# Shaping a nanobody interface on the UPF0102 protein ENQ61_04885

Target, UPF0102 protein ENQ61_04885 from Chloroflexota: MANTKSTKHTPNKHHTGQRGETAAAAYLQANGYTIVGMNWRCKVGEIDIIARAADGLYVFVEVRTRESIDTAFESVTPHKREKMIRAAYAYADIHPDADENWRIDVIAVVLTLDQPIIQHVQDALDW

Starting nanobody: DVQLQASGGGSVQAGGSLRLSCVASQNLSSKYRLGWYRQVPGSQRERVALIGKDFILYAGSVEGRFTISRDNAKNSIYLQMNNLKPEDSAVYYCRARYRRSYWGQGTQVTVSS

Backbone model:
């Protein structure tokens, strides 16, 4: 093992985030969602995953990859929630089919040597 | 179905104030995201202000001049518009959204130079 424990899950924040987003996307597909896009950006923020539920609902997903589920959810600060909301409305402004029917979810991911640990909180703006 | 009735529009000189009101036909729980939008004929509808359970957001063009609020006892939301400018002239619509949207009929705001 070349790396120390302290760099295992974040030796490269970009790489770790990409692995977390890939895991979240696979989780969503396994649970009946269709992936519409990933890493969508605008002036006011970013949406990690844009998905559609089986009933056609647009679901904007924020992926938080951390050492534990608790630290992943704790990382969703009031400021981050505001940015997530701003980004969602920015997407809806230019995609009319999404404007009428969408929600925001958070997926917490813990990368392990085996399978990722995932917890999905639907409609996370109401927590 | 939720029905929304917007009112309070009118004509005012630049620098003036108006207060818009929107009354819902039923109690709107904290799950609803409430907002004001505006539209000039021939343009896309513009988001002005949003209020949810734990957040308030404003368009950059109105921040510091407009204030959105809600009164749950009266099933109402309001938009206090101060220091109005000619570019604020539009039809203003209220919206209530919890997964699906309900829209008010709109109220005209006209700001003269």
């Amino acid at each position: 093992m070349a790396n120390t424990k302290s760099t295992k899950h974040t030796p490269n924040k970009h790489h770790t985030g990409q692995r977390g987003e890939t895991a979240a996307a696979a989780y969503l597909q396994a649970n009946g969602y269709t992936i519409v896009g990933m890493n969508w950006r605008c002036k006011v923020g970013e949406i990690d995953i844009i998905a559609r539920a089986a009933d056609g609902l647009y679901v904007f997903v924020e992926v938080r990859t951390r050492e534990s589920i608790d630290t992943a959810f704790e990382s969703v600060t009031p400021h981050k929630r505001e940015k997530m909301i701003r980004a969602a409305y920015a997407y809806a402004d230019i995609h009319p089919d999404a404007d009428e029917n969408w929600r925001i979810d958070v997926i917490a991911v813990v990368l392990t040597l085996d399978q990722p640990i995932i917890q999905h909180v639907q409609d996370a703006l109401d927590w | 179905d939720v029905q929304l009735q917007a009112s309070g529009g009118g004509s005012v000189q630049a620098g003036g104030s108006l207060r818009l009101s929107c009354v819902a036909s039923q109690n709107l729980s904290s799950k609803y995201r409430l907002g004001w939008y505006r539209q000039v004929p021939g343009s896309q509808r513009e988001r002005v202000a949003l209020i949810g359970k734990d957040f308030i957001l404003y368009a950059g063009s109105v921040e510091g001049r407009f204030t959105i609020s809600r009164d749950n006892a009266k099933n109402s939301i309001y938009l206090q518009m101060n220091n109005l400018k000619p570019e604020d002239s539009a039809v203003y619509y209220c919206r209530a959204r919890y997964r699906r949207s309900y829209w008010g009929q709109g109220t005209q705001v006209t700001v003269s130079s």

The site covered a helical face of the target (R81, E82, I85, R86, Y89, D93), the stretch from D99 to R103, and the tail from D123 to W127. The nanobody's CDR2 lay on the helix, CDR3 met target D99 to R103, and R33 of CDR1 reached the acidic tail. Framework R45 and R47 paired with target D99 and D93, respectively.

All structures and binding outcomes here came from computation, and none was measured. Residues are numbered sequentially along each chain, without an antibody scheme. Every change was made in the nanobody, and "the parent" means the best design up to that point.

## 1. K53->P + R95->K + R97->K + S101->Y

This mutant ranked lower than the starting design and had no reliable docked structure. In the parent's CDR3, R95 bound the side chain and backbone of target D99, R97 bound the backbone of target W102, and S101 hydrogen-bonded to target E100. Disturbing all three while putting proline into CDR2 may have been too much.

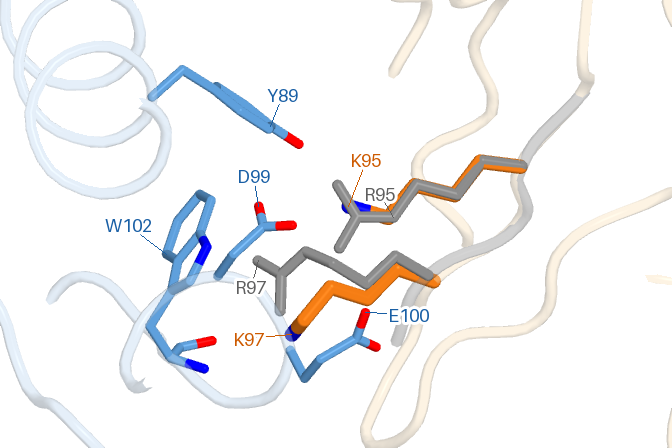
R97->K and R95->K laid onto the parent's pose near target Y89, D99, E100 and W102, with old side chains gray, new ones orange and target residues blue. Each close-up shows one of several predicted models, with close polar atoms joined by dashes; the text counts only contacts that most of the models share.

## 2. D54->N + F55->V + R95->K + S101->D

These changes were predicted to impair binding, and the placement became uncertain. Valine offered less surface than F55 had laid on target I85, lysine lacked R95's branched hydrogen-bonding head, and D101 brought an acid toward target E100. Their effects could not be separated.

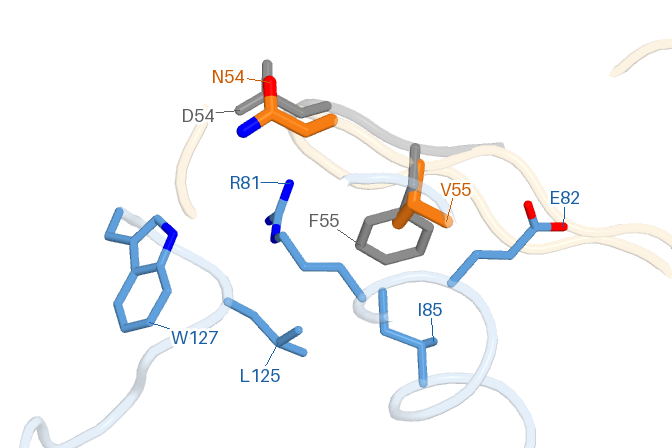
D54->N and F55->V laid onto the parent's pose near target R81, E82, I85, L125 and W127.

## 3. Y98->H

Y98->H was predicted to be neutral and was not kept. This CDR3 tyrosine had only grazed target D123 and D126, and histidine made no lasting contact, so little seemed at stake. Nanobody R33 traded target L125 and D126 for W102.

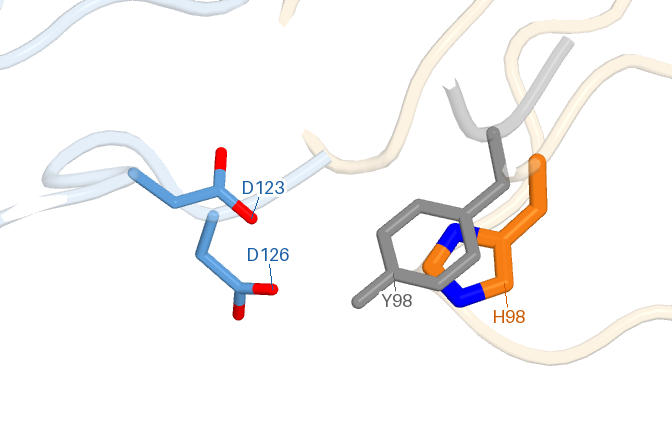
Y98->H with target D123 and D126.

## 4. D54->S + R100->G + S101->D

The mutant ranked lower, with no dependable binding geometry. Nanobody D54 and R100 had been marginal contacts, but removing a positive charge and adding a negative one beside target E100 plausibly made CDR3 a poorer match.

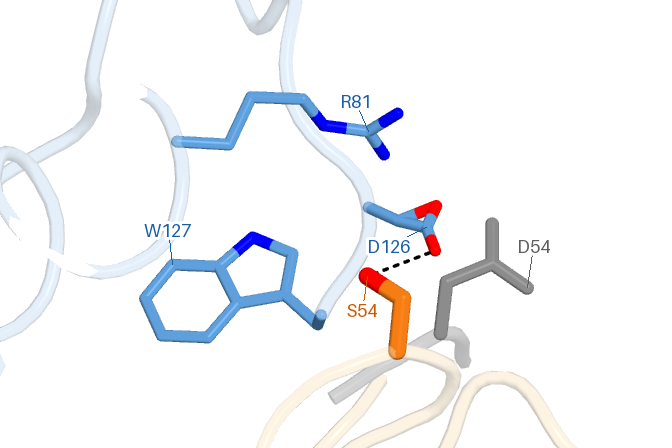
D54->S with target R81, D126 and W127.

## 5. D54->K

This charge reversal in CDR2 was predicted to stabilize the complex, and it became the parent. Aspartate had just brushed target R81 and W127, whereas lysine packed against target D126 and formed a salt bridge with it. Nanobody K53 also gained a salt bridge to D126 and a main-chain hydrogen bond with target W127, while R33 moved from target L125 and D126 onto W127. Matching the tail's negative charge apparently outweighed bringing lysine near target R81.

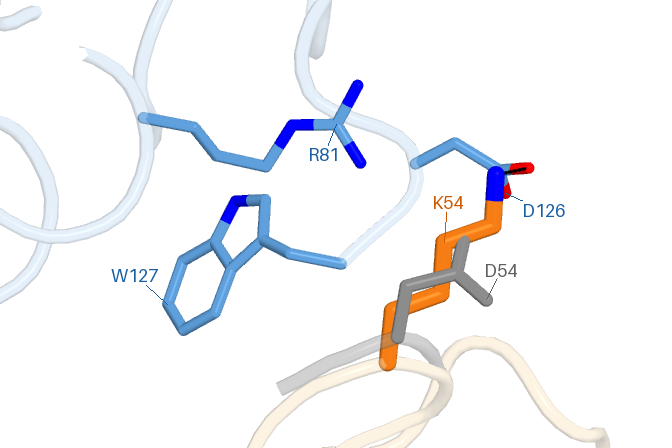
D54->K with target R81, D126 and W127.

## 6. L50->K + R95->L + R97->P + R99->Q

The combination was predicted to be strongly deleterious, and no trustworthy pose emerged. Lysine put a charge where L50 had packed on target Y89. Leucine and proline could not reproduce the arginine side-chain bonds to target D99 and W102. R99 had made only glancing contacts.

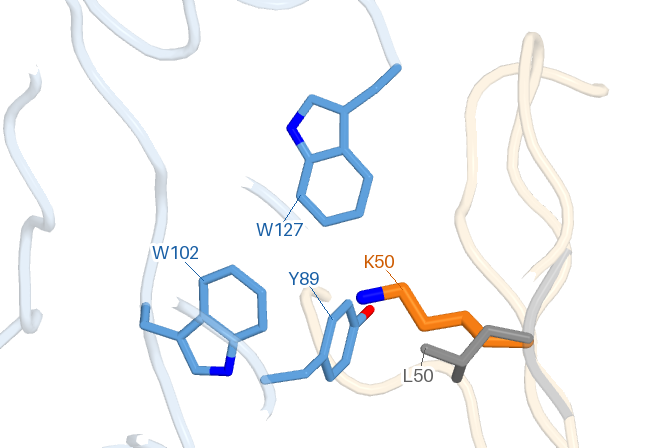
L50->K laid onto the parent's pose near target Y89, W102 and W127.

## 7. R97->W

On its own, R97->W was predicted to destabilize the complex, leaving the docking unresolved. Arginine had both lain against target W102 and hydrogen-bonded to its backbone. A rigid indole was probably a poor substitute for a flexible chain with a donor at its tip.

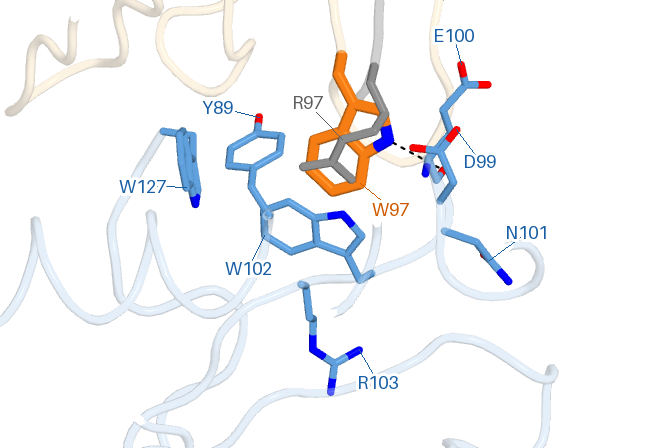
R97->W with target Y89, D99 to R103 and W127.

## 8. G52->H

G52->H ranked lower. This CDR2 glycine had sat at the edge of target W127. Histidine made only a faint contact with target Y89, and the nanobody shifted, losing the contacts of R33 and K53 with W127. Gains elsewhere, including F55 against target E82, evidently did not compensate.

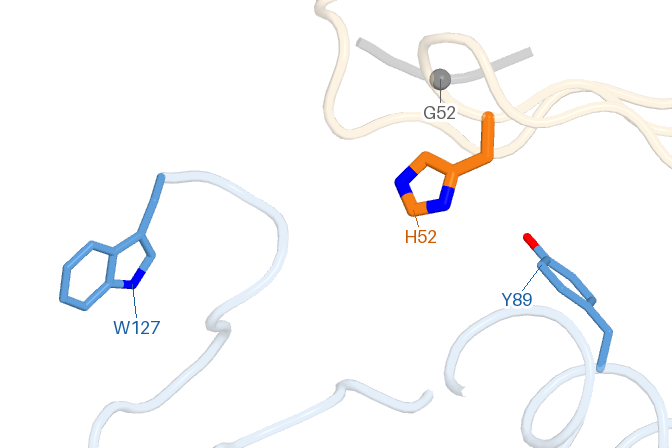
G52->H with target Y89 and W127.

## 9. F55->K + L57->V + R97->N

Together these were predicted to impair binding severely, and the model settled on no clear pose. Nanobody F55 had covered target I85 and W127, and nanobody L57 had rested on target R86. Charging one and shortening the other likely weakened the helix contact, while asparagine may have been too short to reach target W102.

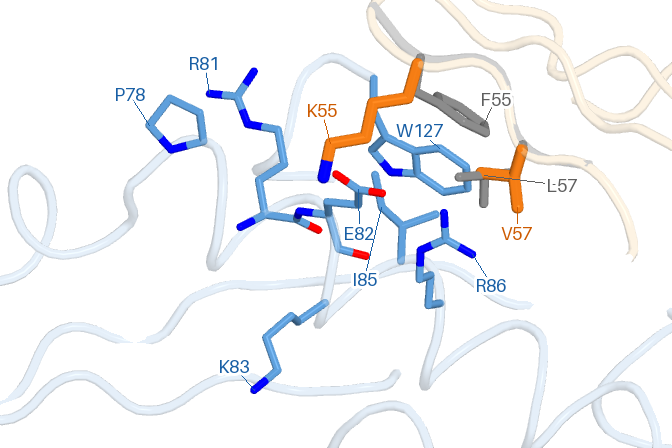
F55->K and L57->V laid onto the parent's pose near target R81, E82, I85, R86 and W127.

## 10. R33->H

This CDR1 change was predicted to be beneficial and was carried forward. Arginine, by now without its salt bridges, had simply packed on target W127. Histidine kept that contact and added both packing and a hydrogen bond with target Y89, suggesting that a compact polar ring suited these aromatics. Nanobody R99 also gained a salt bridge to target D123.

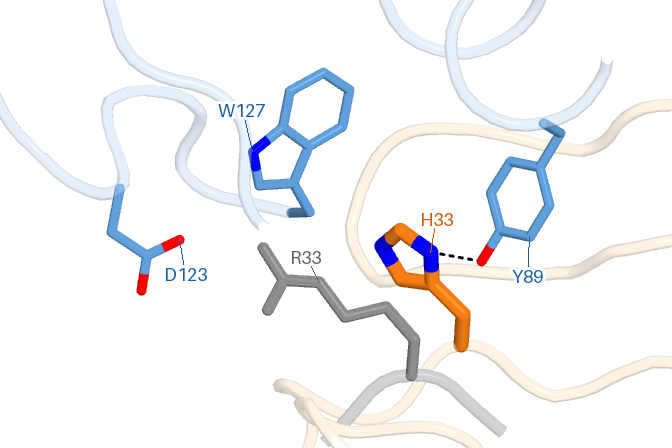
R33->H with target Y89, D123 and W127.

## 11. G52->M + R97->W + R100->N

The mutant ranked lower despite several new contacts. M52 reached target L125, W97 packed among target Y89, E100 and W102 and hydrogen-bonded to Y89, and N100 held no steady contact. However, the pose moved, and the hydrogen bonds to the target backbone at W102 and D99 disappeared, as did the salt bridge to target D123. The added packing seemingly did not replace them.

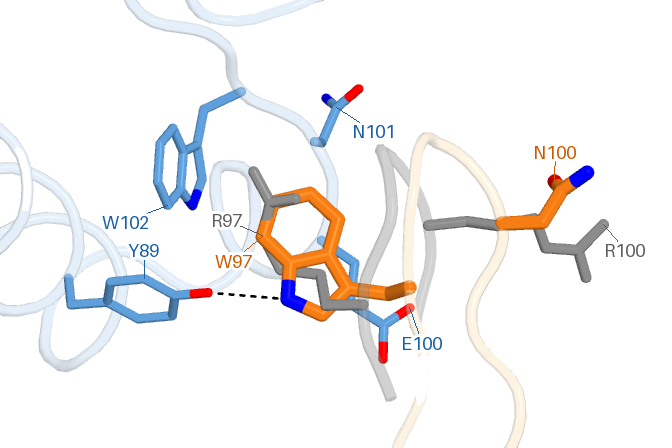
R97->W and R100->N with target Y89, E100, N101 and W102.

## 12. H33->P + G52->I + K54->S

These changes were predicted to destabilize the complex greatly, with no credible docking. Proline removed the ring that bonded to target Y89, serine removed the charge paired with target D126, and isoleucine added bulk near target W127.

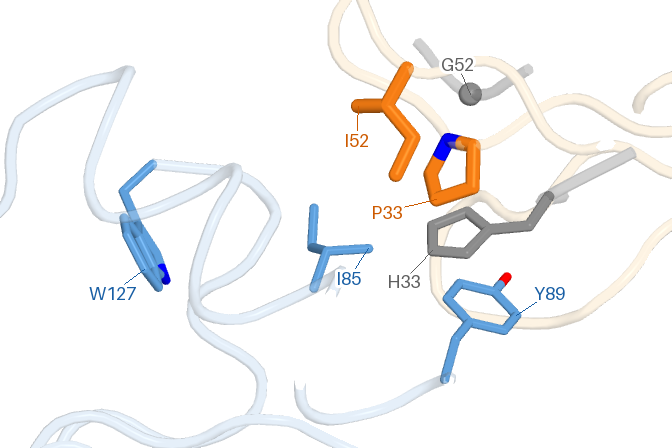
H33->P and G52->I with target I85, Y89 and W127.

## 13. G52->I

Alone, G52->I was predicted to be neutral, so glycine stayed. Isoleucine packed on target I85, and nanobody F55 gained contact with target E82, without a net benefit. The position could therefore accept some bulk, which pointed to H33->P, K54->S or their combination with it as the previous mutant's problem.

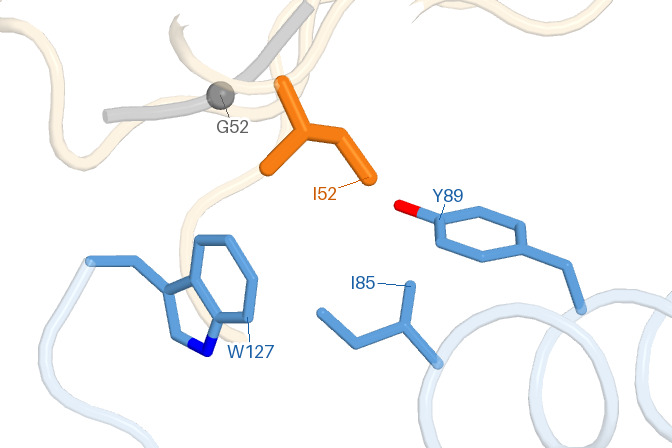
G52->I with target I85, Y89 and W127.

## 14. F55->V + L57->M + R97->K

This trio was predicted to improve binding and became the parent. V55 touched the helix only lightly, but M57 spanned target R86 and Y89, where leucine had contacted E82 and R86. K97 preserved both interactions with target W102 and added packing on Y89. Nanobody H33 also reached target I85, and the backbone of nanobody I56 bonded to target R86. Flexible chains may have fitted better around Y89, though no single change could be credited.

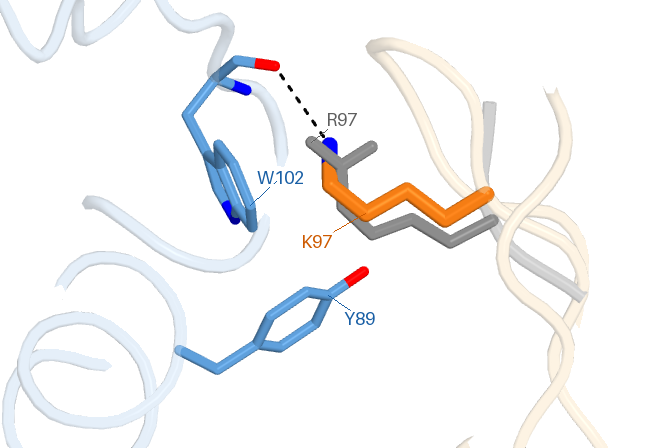
R97->K with target Y89 and W102.

## 15. S30->D + L50->M + V55->L + R99->Q

The mutant ranked higher, and all four changes were kept. L55 packed on target E82, I85 and R86, which valine had only skimmed. Q99 retained the main-chain hydrogen bond with target W102 and packed on target L57 and R103, giving up a salt bridge to D123 but removing a like charge beside R103. M50 stayed on target Y89, and D30 had no persistent contact. Fuller packing and less repulsion plausibly outweighed the losses, which included nanobody I56's bond to R86 and K97's contact with Y89.

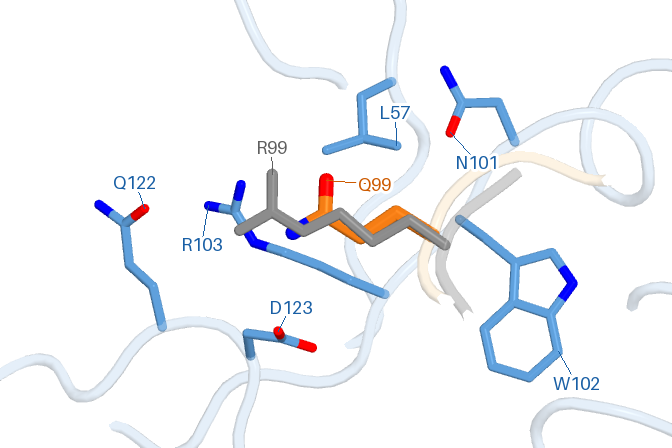
R99->Q with target L57, N101, W102, R103, Q122 and D123.

## 16. H33->K + R95->L + K97->Y

This combination ranked far lower. K33 contacted only target W127, abandoning histidine's hold on I85, Y89 and L125, and L95 lost both bonds to target D99. Y97 still bonded to the backbone of target W102 but packed on E100 instead. The nanobody shifted, and its Y37 and R47 took up D99, apparently a poor exchange.

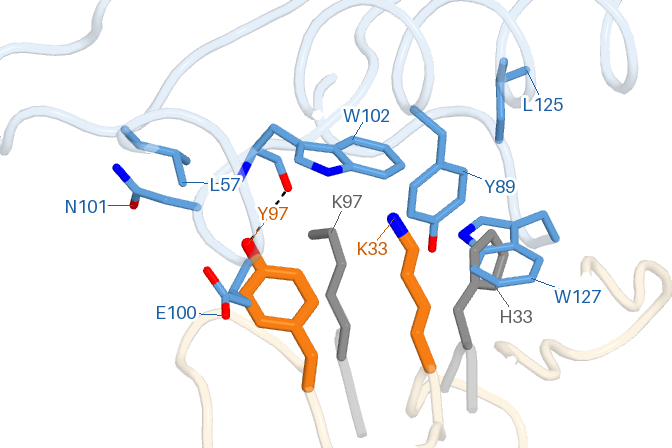
H33->K and K97->Y with target L57, Y89, E100, N101, W102, L125 and W127.

## 17. L55->R

L55->R was predicted to be deleterious. Arginine packed on target E82 and W127 but left I85 and R86, and it formed no salt bridge with E82. A nonpolar side chain probably suited this patch better, particularly with target R81 and R86 nearby.

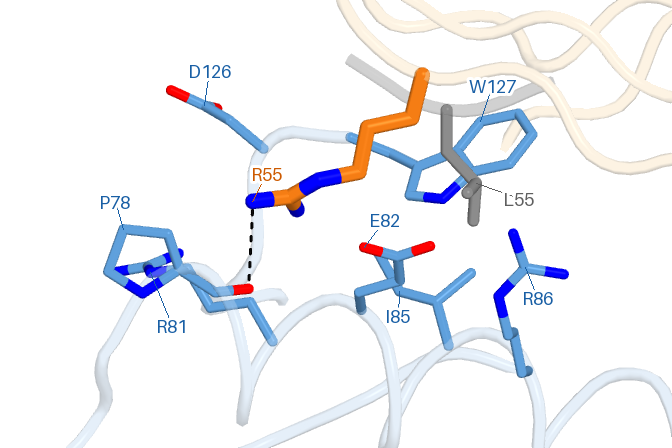
L55->R with target R81, E82, I85, R86, D126 and W127.

## 18. Q99->I

This change was predicted to be neutral, and glutamine was retained. Isoleucine made the same contacts with target L57, R103 and the W102 backbone, although nanobody R100 lost its backbone hydrogen bond to target N101. The glutamine amide thus appeared dispensable.

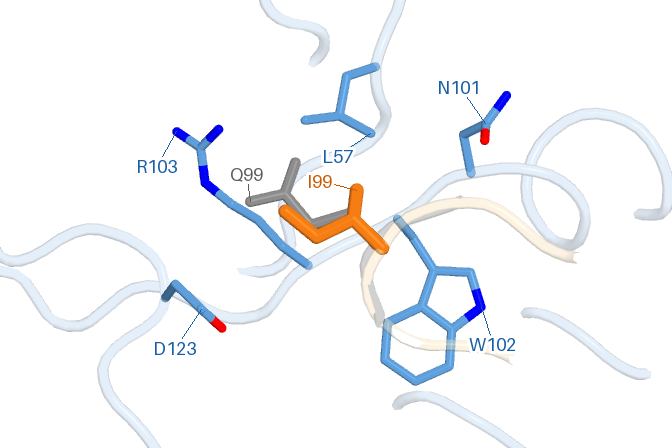
Q99->I with target L57, N101, W102, R103 and D123.

## The final design

Mutant 15 was the best overall, ranking far higher than the start and having a confidently modelled interface. It carried S30->D + R33->H + L50->M + D54->K + F55->L + L57->M + R97->K + R99->Q.

Final nanobody: DVQLQASGGGSVQAGGSLRLSCVASQNLSDKYHLGWYRQVPGSQRERVAMIGKKLIMYAGSVEGRFTISRDNAKNSIYLQMNNLKPEDSAVYYCRAKYQRSYWGQGTQVTVSS

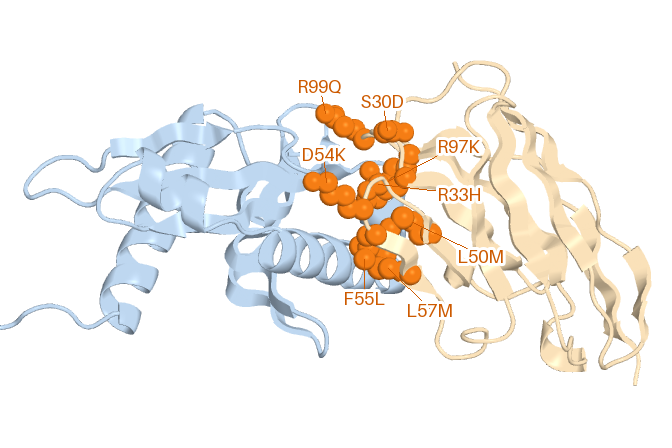
The final complex, with the target pale blue, the nanobody pale orange and side chains differing from the start shown as orange spheres.

## What the predictions favored

On the helix, the predictions favored surrounding target Y89 with nanobody H33, M50, M57 and R47, the last also pairing with target D93. Histidine at 33 supplied both packing and a hydrogen bond. Position 55 suited a nonpolar side chain such as leucine, lying across target E82, I85 and R86. Near the acidic tail, lysine was preferred to aspartate at 54, although its salt bridge to target D126 was not evident in the final model.

In CDR3, the favored arrangement had arginine at 95 for target D99, a long, flexible donor such as lysine or arginine at 97 for target W102, and main-chain hydrogen bonds along target E100 to W102. Glutamine or isoleucine served at 99, beside target R103.

The changes to avoid were arginine at 55, tryptophan at 97 and histidine at 52, each predicted to impair binding on its own. Replacing R95 or placing an acid at 101 also always ranked lower, though only ever in combination. More broadly, the predictions did not favor new contacts that came at the cost of the nanobody's hold on target Y89 and the D99 to W102 backbone.